# Mutating a helical minibinder against a DUF3618 domain-containing protein

The starting design is a 77-residue minibinder whose two helices lie along a helical stretch of the target, a DUF3618 domain-containing protein.

Target sequence: MTATETEEVVLELERLRRSVDVGFATTRGDLALLLQRADQTDKTLDEHETRIEALERTRWPLPSLAAATSCLALALTVWQSLGR

Starting binder: SHLRKKEVKMFLKEAEEIFMKHEKQYLKDKKLLDDLEKSASDELKKDVKDLQKRAKDNMKDLTKMYKSTKKKIEAMA

Predicted complex (target, then binder):
Amino acid sequence: MTATETEEVVLELERLRRSVDVGFATTRGDLALLLQRADQTDKTLDEHETRIEALERTRWPLPSLAAATSCLALALTVWQSLGR
Amino acid sequence: SHLRKKEVKMFLKEAEEIFMKHEKQYLKDKKLLDDLEKSASDELKKDVKDLQKRAKDNMKDLTKMYKSTKKKIEAMA
Repeated sequence: MTATETEEVVLELERLRRSVDVGFATTRGDLALLLQRADQTDKTLDEHETRIEALERTRWPLPSLAAATSCLALALTVWQSLGR
Repeated sequence: SHLRKKEVKMFLKEAEEIFMKHEKQYLKDKKLLDDLEKSASDELKKDVKDLQKRAKDNMKDLTKMYKSTKKKIEAMA
């Protein structure tokens, strides 16, 4: 095996070492980043669901408040009519 | 829940594409390493075999990480 052939094998081995190490690091990083993105989406969807539930819980008091206000207005009107 | 299942399917497809891209590169590197082993001197054969083992171990580790990532994403559905 000539010195030139030996150097070609060494250079190819170094290229393959970089390919193996970079490929591992890149793929591991891509999977980790993807999982982080999925987790953020999961939290955003949970937040939206919680806000929808909170709005639904507060919805029924608005009709009750309107009814109470209307009853007070009618009572005040009747009181004023009778008292005078 | 329909929107959540759609997002989960999107993330699962993306994870598969990342892993398959690496698997393809691994098979290419493995072929080149196997060929290099045939032409390597006795002095270099140990280094080639060590890299073959590292590439194989890296592939095993990434396969485990990929399966774990899939399981975590599926749990979000």

The binder covers a hydrophobic stripe that includes target Val9, Leu16, Val20, Phe24 and Leu34. Its His22 and Asp29 hydrogen-bond to target Thr27 and Ser19, while its Arg4 pairs with target Asp42, Asp46 and Glu49.

Nothing here has been made or tested; all structures and binding effects are predictions. Each mutant is compared with its parent, the best design so far.

## F11M/L62F/T69S/M76L

Would the binder bind better or worse after F11M/L62F/T69S/M76L?

Worse, the prediction says. In helix 1, Met11 keeps target Leu34 and Ala38 but loses the aromatic ring's contacts with Arg37 and Thr41. In helix 2, Phe62 trades target Arg28 for Leu31, Ser69 settles against Leu31 and Leu35, and Leu76 loses Asp39. Thinner packing at binder position 11 may contribute, though no mutation is isolated.

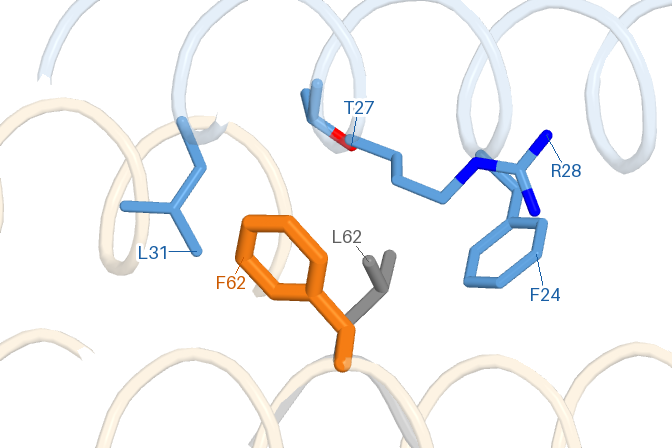
L62F near target Phe24, Thr27, Arg28 and Leu31, with the old side chain gray, the new one orange and target residues blue. These views use one predicted model apiece and draw its polar contacts as dashes; the text counts only contacts that most of the models share.

## H22Q/S39T/A55S/N58E

Would H22Q/S39T/A55S/N58E make a stronger or weaker candidate?

Weaker, by prediction. In the parent, binder His22 bonds to target Thr27, Ser39 grazes Val9, Ala55 meets Val20 and Asn58 meets Phe24. The mutant has no reliable placement, so contacts cannot identify the cause.

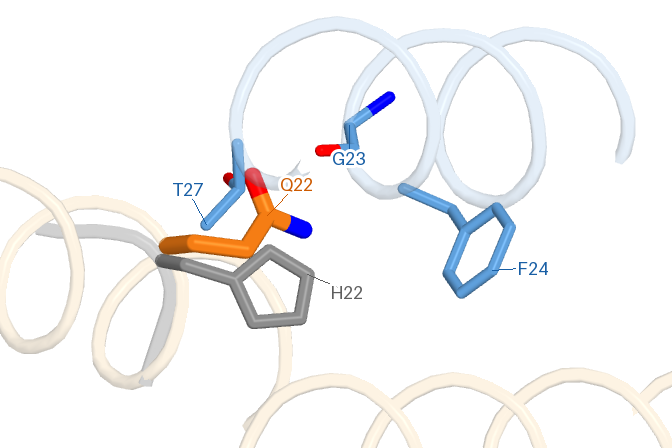
H22Q laid onto the parent's pose, near target Gly23, Phe24 and Thr27.

## F11I/D29N/L36W/L51F

What is the verdict on F11I/D29N/L36W/L51F: tighter, looser or the same?

Predicted to be far looser. The parent's Leu36 and Leu51 fit against target Leu13 and Leu16, respectively, and aromatic replacements may crowd that stretch. With the binder's Phe11 ring and Asp29 charge also removed, and no dependable pose, this remains a guess.

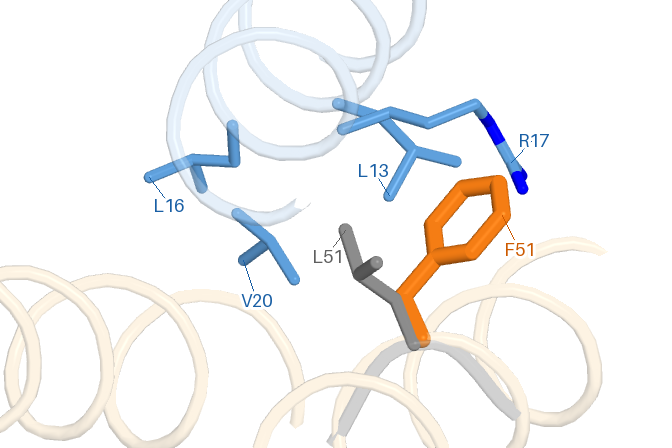
L51F laid onto the parent's pose, near target Leu13, Leu16, Arg17 and Val20.

## D29N/M76K

Does D29N/M76K make the binder less sticky?

No, it is predicted to be stickier. Binder Lys76 retains methionine's packing on target Ala38, Asp39 and Asp42 and adds salt bridges to both aspartates. Binder Asn29 keeps the hydrogen bond to target Ser19. Charge pairing plausibly helps, although binder Arg4 loses its own bridge to target Asp42. This mutant becomes the parent.

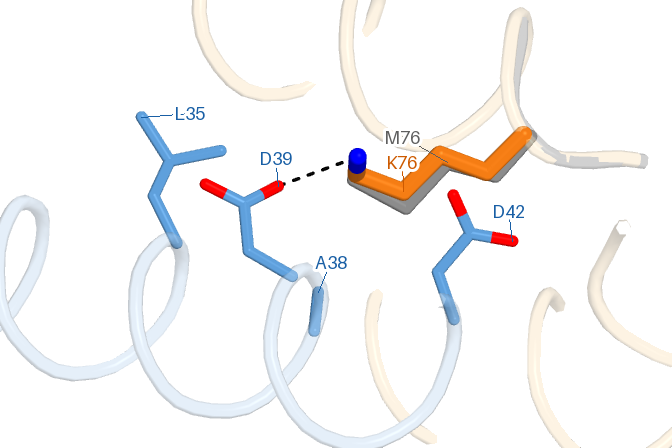
M76K near target Leu35, Ala38, Asp39 and Asp42.

## H22D/A55M

Would binding be better or worse after H22D/A55M?

Much worse, as modelled. Binder Asp22 still bonds to target Thr27, and Met55 still touches Val20. Elsewhere, binder Asn29 loses its bond to target Ser19, and Leu44 loses Val10. A poorly accommodated charge or the longer methionine may disturb how the helices sit.

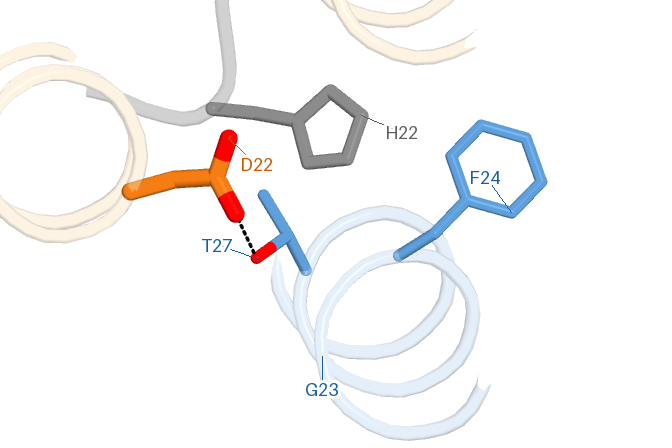
H22D near target Gly23, Phe24 and Thr27.

## N58E

Is N58E a stronger or weaker candidate?

Stronger, the prediction indicates. Binder Glu58 lies on target Phe24 as asparagine did, despite bringing a like charge near Asp21. Binder His22 gains packing and a backbone hydrogen bond at target Gly23. The benefit may be indirect, or reflect glutamate's greater liking for helices. N58E is carried forward.

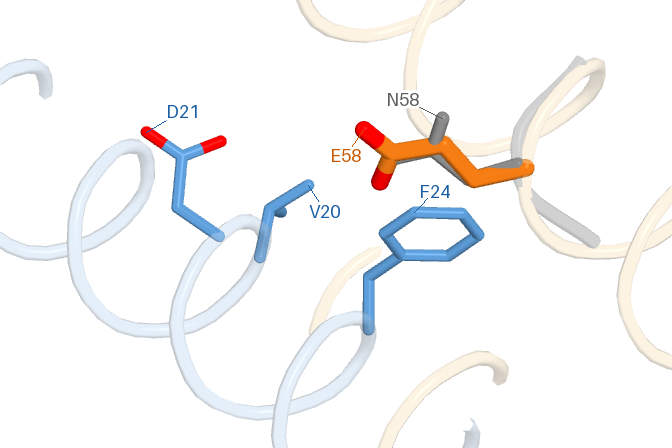
N58E near target Val20, Asp21 and Phe24.

## H22R/E58R/K72R/K76M

Is H22R/E58R/K72R/K76M tighter, looser or the same?

Far looser, by prediction, with no trustworthy pose. Binder Met76 cannot form lysine's bridges to target Asp39 and Asp42. Long arginines also replace binder His22 at target Gly23 and Thr27, Glu58 at Phe24, and Lys72 at Leu35. Any of these could be responsible.

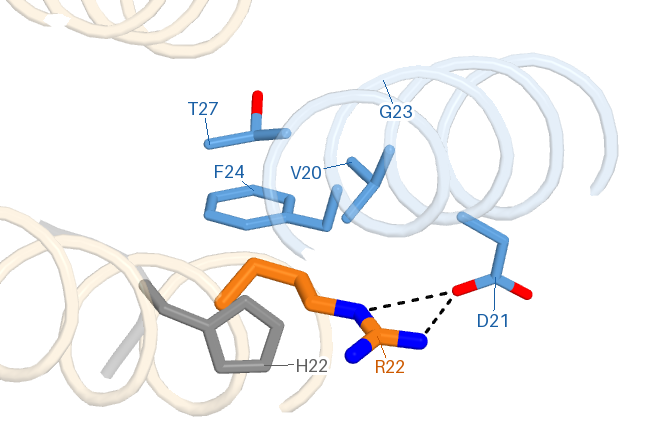
H22R near target Val20, Asp21, Gly23, Phe24 and Thr27.

## S39A

Does the binder become less sticky with S39A?

No, it should be about equally sticky in the model. Serine and alanine at this helix 1 position both just brush target Met1 and Val9, so the hydroxyl seems dispensable. The parent stays.

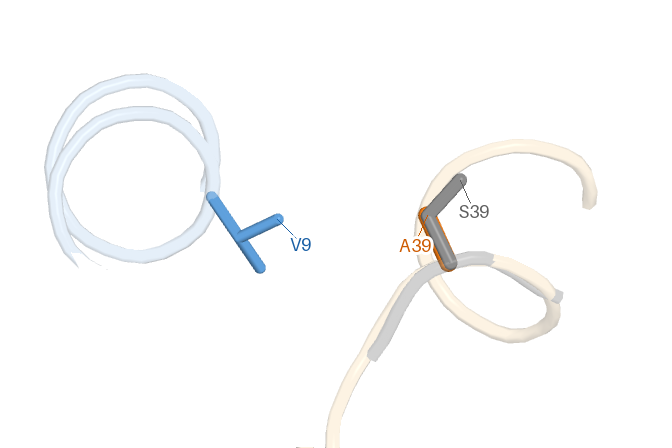
S39A near target Val9.

## A15I

Would the binder do better or worse after A15I?

Its predicted binding is far worse. Binder Ala15 only grazes target Leu31 and Leu34. Isoleucine packs against Leu34, but binder Ser1 loses its hydrogen bond to target Asp46. The contacts hardly explain so large a drop; perhaps the branched side chain wedges the helices out of position.

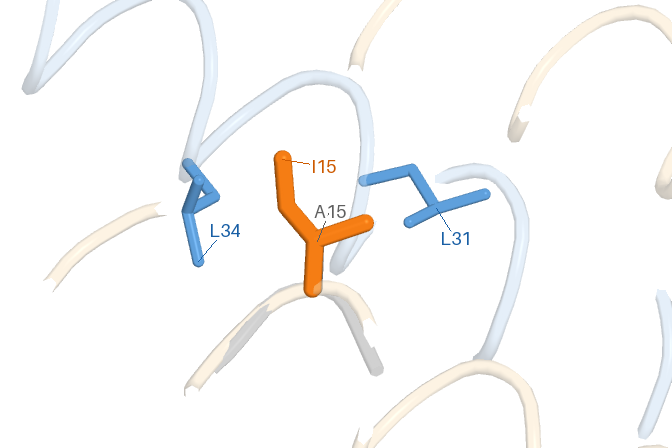
A15I near target Leu31 and Leu34.

## E7A/H22Q/L32A/A55S

Would E7A/H22Q/L32A/A55S be a stronger or weaker candidate?

Stronger, according to the prediction. Binder Gln22 keeps the hydrogen bond to target Thr27 and adds packing on Phe24, while giving up the Gly23 backbone bond. Binder Ala32 and Ser55 still meet target Leu16 and Val20.

Binder Ala7 has little contact, but removing glutamate may free nearby Arg4, which gains bridges to target Asp42 and Asp46. All four mutations pass into the new parent, with no single one credited. H22Q and A55S also appeared in a weaker mutant, so context matters.

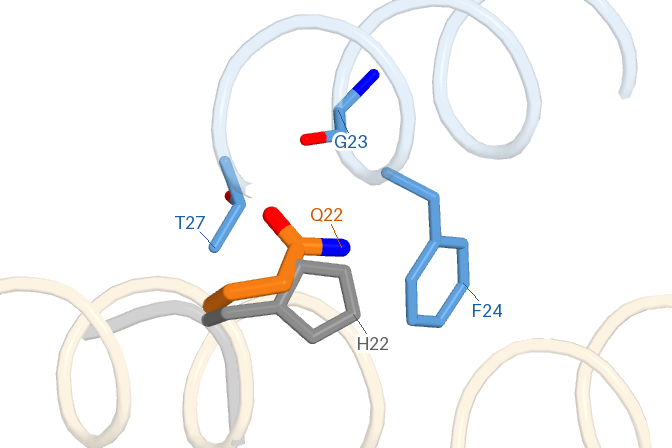
H22Q near target Gly23, Phe24 and Thr27.

## L36E/I73A

What is the verdict on L36E/I73A?

Looser, as computed. Binder Glu36 abandons leucine's packing on target Val9 and Leu13 and puts a negative charge beside Glu12, a likely double penalty. Binder Ala73 also loses isoleucine's light touch on target Leu34, Leu35 and Ala38.

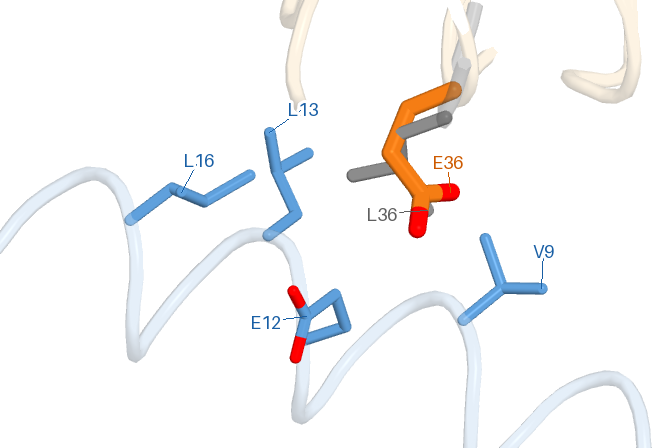
L36E near target Val9, Glu12, Leu13 and Leu16.

## Q25F/A32L

Does Q25F/A32L leave the binder less sticky?

No, predicted stickiness is about equal. Binder Phe25 packs on target Ser19 and Gly23, where glutamine only skimmed Ser19, and binder Leu32 meets target Leu16 just as alanine does. Meanwhile binder Lys76 loses its bridge to target Asp42. The extra hydrophobic bulk brings no net gain and is not kept.

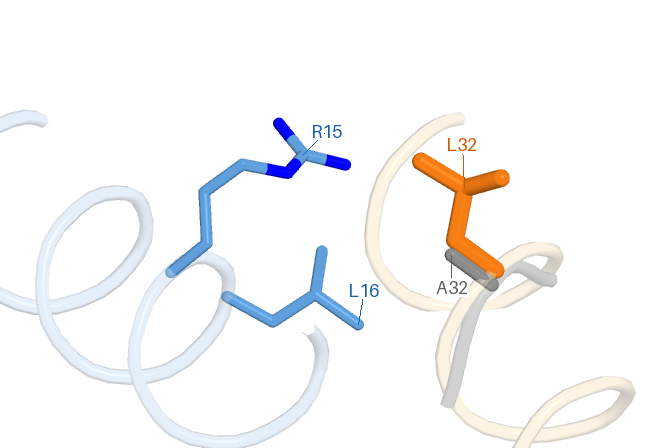
A32L near target Arg15 and Leu16.

## L62I

Would binding be better or worse after L62I?

Neither; it is predicted to be similar. Binder Ile62 keeps target Phe24 and Thr27 and adds Arg28 and Leu31, while binder Gln22 slips off target Gly23. Either aliphatic shape seems to suit this site, and leucine stays.

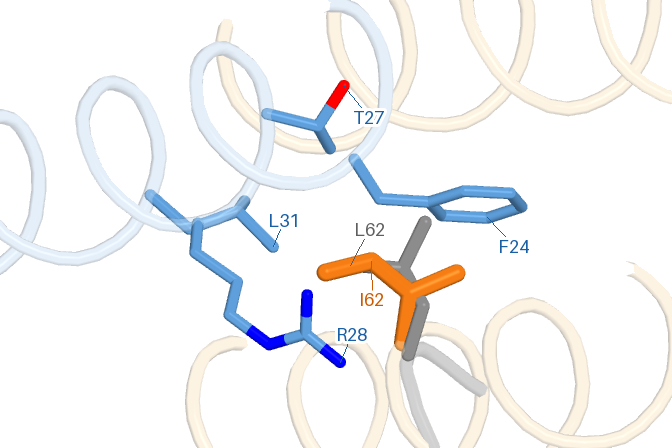
L62I near target Phe24, Thr27, Arg28 and Leu31.

## Q22H/Y26M/L36I/E58Y

Is Q22H/Y26M/L36I/E58Y a stronger or weaker candidate?

Weaker, the model suggests. Binder positions 22 and 26 both lose target Phe24, and Ile36 loses Val9 and Leu13. Binder Tyr58 gains a hydrogen bond to target Asp21 but forfeits the salt bridge that the parent's Glu58 now makes with Arg28. The lost hydrophobic cover may outweigh that new bond.

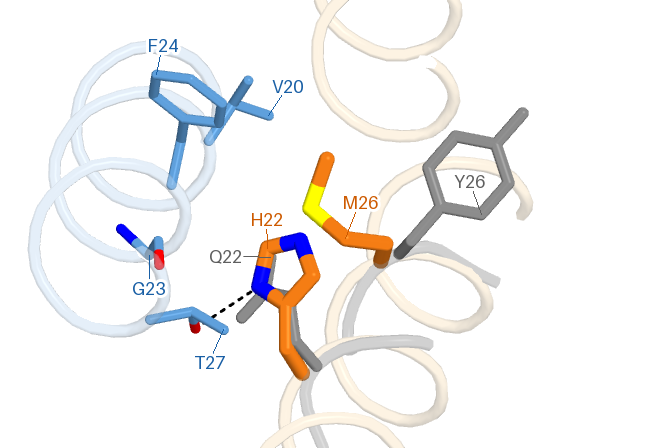
Q22H and Y26M near target Val20, Gly23, Phe24 and Thr27.

## R4H/L51E/T69N/K76N

Is R4H/L51E/T69N/K76N tighter, looser or the same?

About the same, by prediction. Binder His4 and Asn76 give up salt bridges to the target's acidic patch, though histidine hydrogen-bonds to Asp42 and Asp46. Binder Glu51 trades packing on target Leu16 and Val20 for Leu13 and a bridge to Arg17. Binder Asn69 bonds to the backbone of target Leu31. Gains and losses may cancel, and the parent stands.

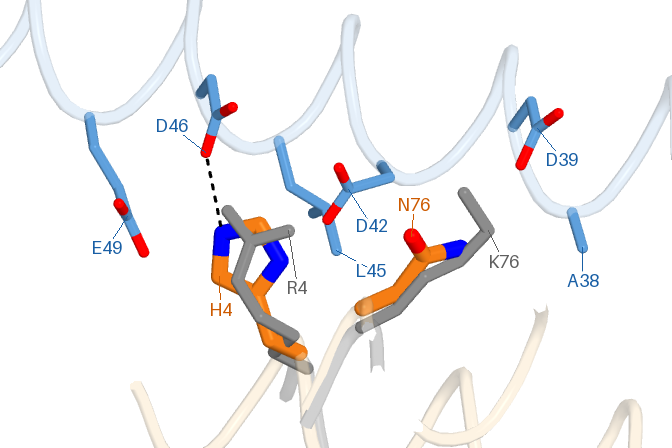
R4H and K76N near target Ala38, Asp39, Asp42, Leu45, Asp46 and Glu49.

## L44F/E58M

Does L44F/E58M make the binder less sticky?

No, it is expected to be equally sticky. Binder Phe44 adds target Thr6 to leucine's contacts with Val9 and Val10, but binder Leu36 and Val48 lose packing nearby. Binder Met58 stays on target Phe24 without the Arg28 bridge, which therefore seems nonessential. Neither mutation is kept.

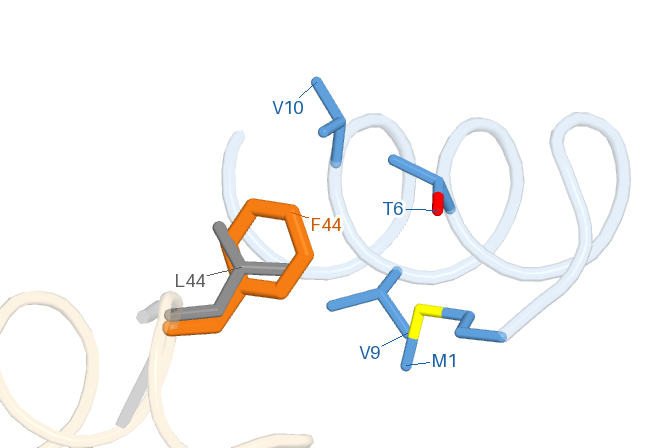
L44F near target Met1, Thr6, Val9 and Val10.

## L33Q/D47E

Would the binder bind better or worse after L33Q/D47E?

Neither, the prediction says. Binder Gln33 largely withdraws from target Leu16. Binder Glu47, longer than aspartate, reaches target Leu13 and forms a salt bridge with Arg17. That pairing may offset the lost hydrophobic contact, and the parent is unchanged.

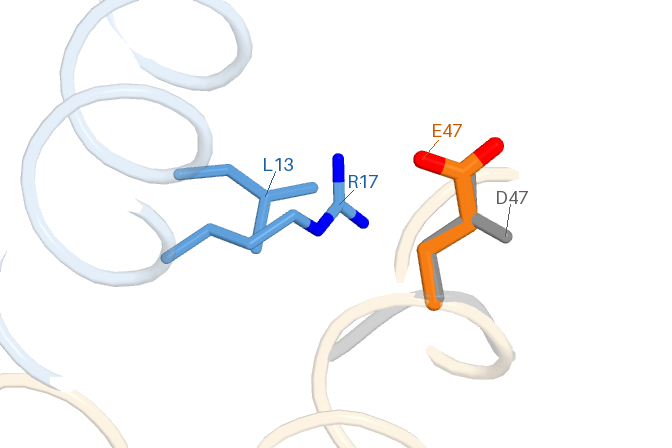
D47E near target Leu13 and Arg17.

## A32D/R54K/E58L/D61S

Would A32D/R54K/E58L/D61S be a stronger or weaker candidate?

Neither; it is modelled as equivalent. Binder Asp32 pairs with target Arg15 but approaches like-charged Glu12. Binder Lys54 keeps the bridge to target Asp21 without arginine's closeness to Arg17. Binder Leu58 retains target Phe24 and drops the Arg28 bridge, while Ser61 hydrogen-bonds to that arginine. These exchanges appear to balance, so the parent stays.

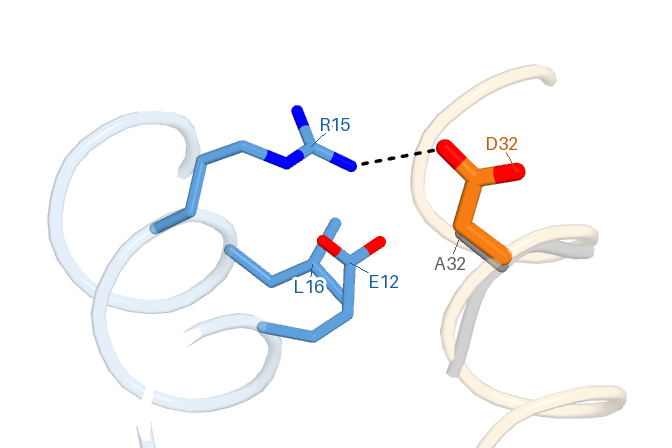
A32D near target Glu12, Arg15 and Leu16.

## What the target wants

The best design carries E7A/H22Q/D29N/L32A/A55S/N58E/M76K. It is predicted to bind far better than the starting design, with a confidently modelled interface.

Final binder: SHLRKKAVKMFLKEAEEIFMKQEKQYLKNKKALDDLEKSASDELKKDVKDLQKRSKDEMKDLTKMYKSTKKKIEAKA

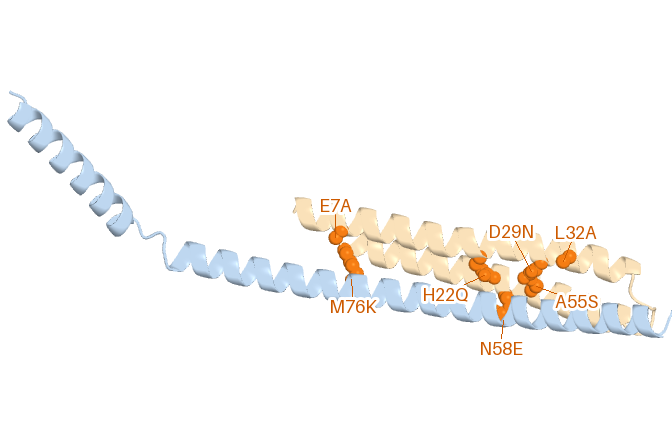
The final complex, with the target pale blue, the binder pale orange and side chains that differ from the start as orange spheres.

The predictions favor well-fitted hydrophobic cover along the target helix: binder Leu36 on target Val9 and Leu13, Phe11 on Leu34 and Ala38, and Tyr26 with leucine or isoleucine at 62 on Phe24. Every mutant replacing binder Phe11 or Leu36 fares worse, though always alongside other mutations.

In the middle, they favor neutral hydrogen-bonding side chains, with binder Gln22 at target Thr27 and Asn29 at Ser19. At binder position 58, glutamate improves on asparagine, and methionine or leucine also seems able to cover target Phe24. Binder Arg4 and Lys76 complement the target's acidic patch around Asp42, although neutral polar replacements hold up when new contacts form elsewhere.

The clearest thing to avoid is isoleucine in place of the small binder Ala15. Charge at binder position 22 and an acid at 36, facing target Glu12, are also suspect. Extra contacts alone often leave predicted binding unchanged, so the models favor additions that preserve the existing fit.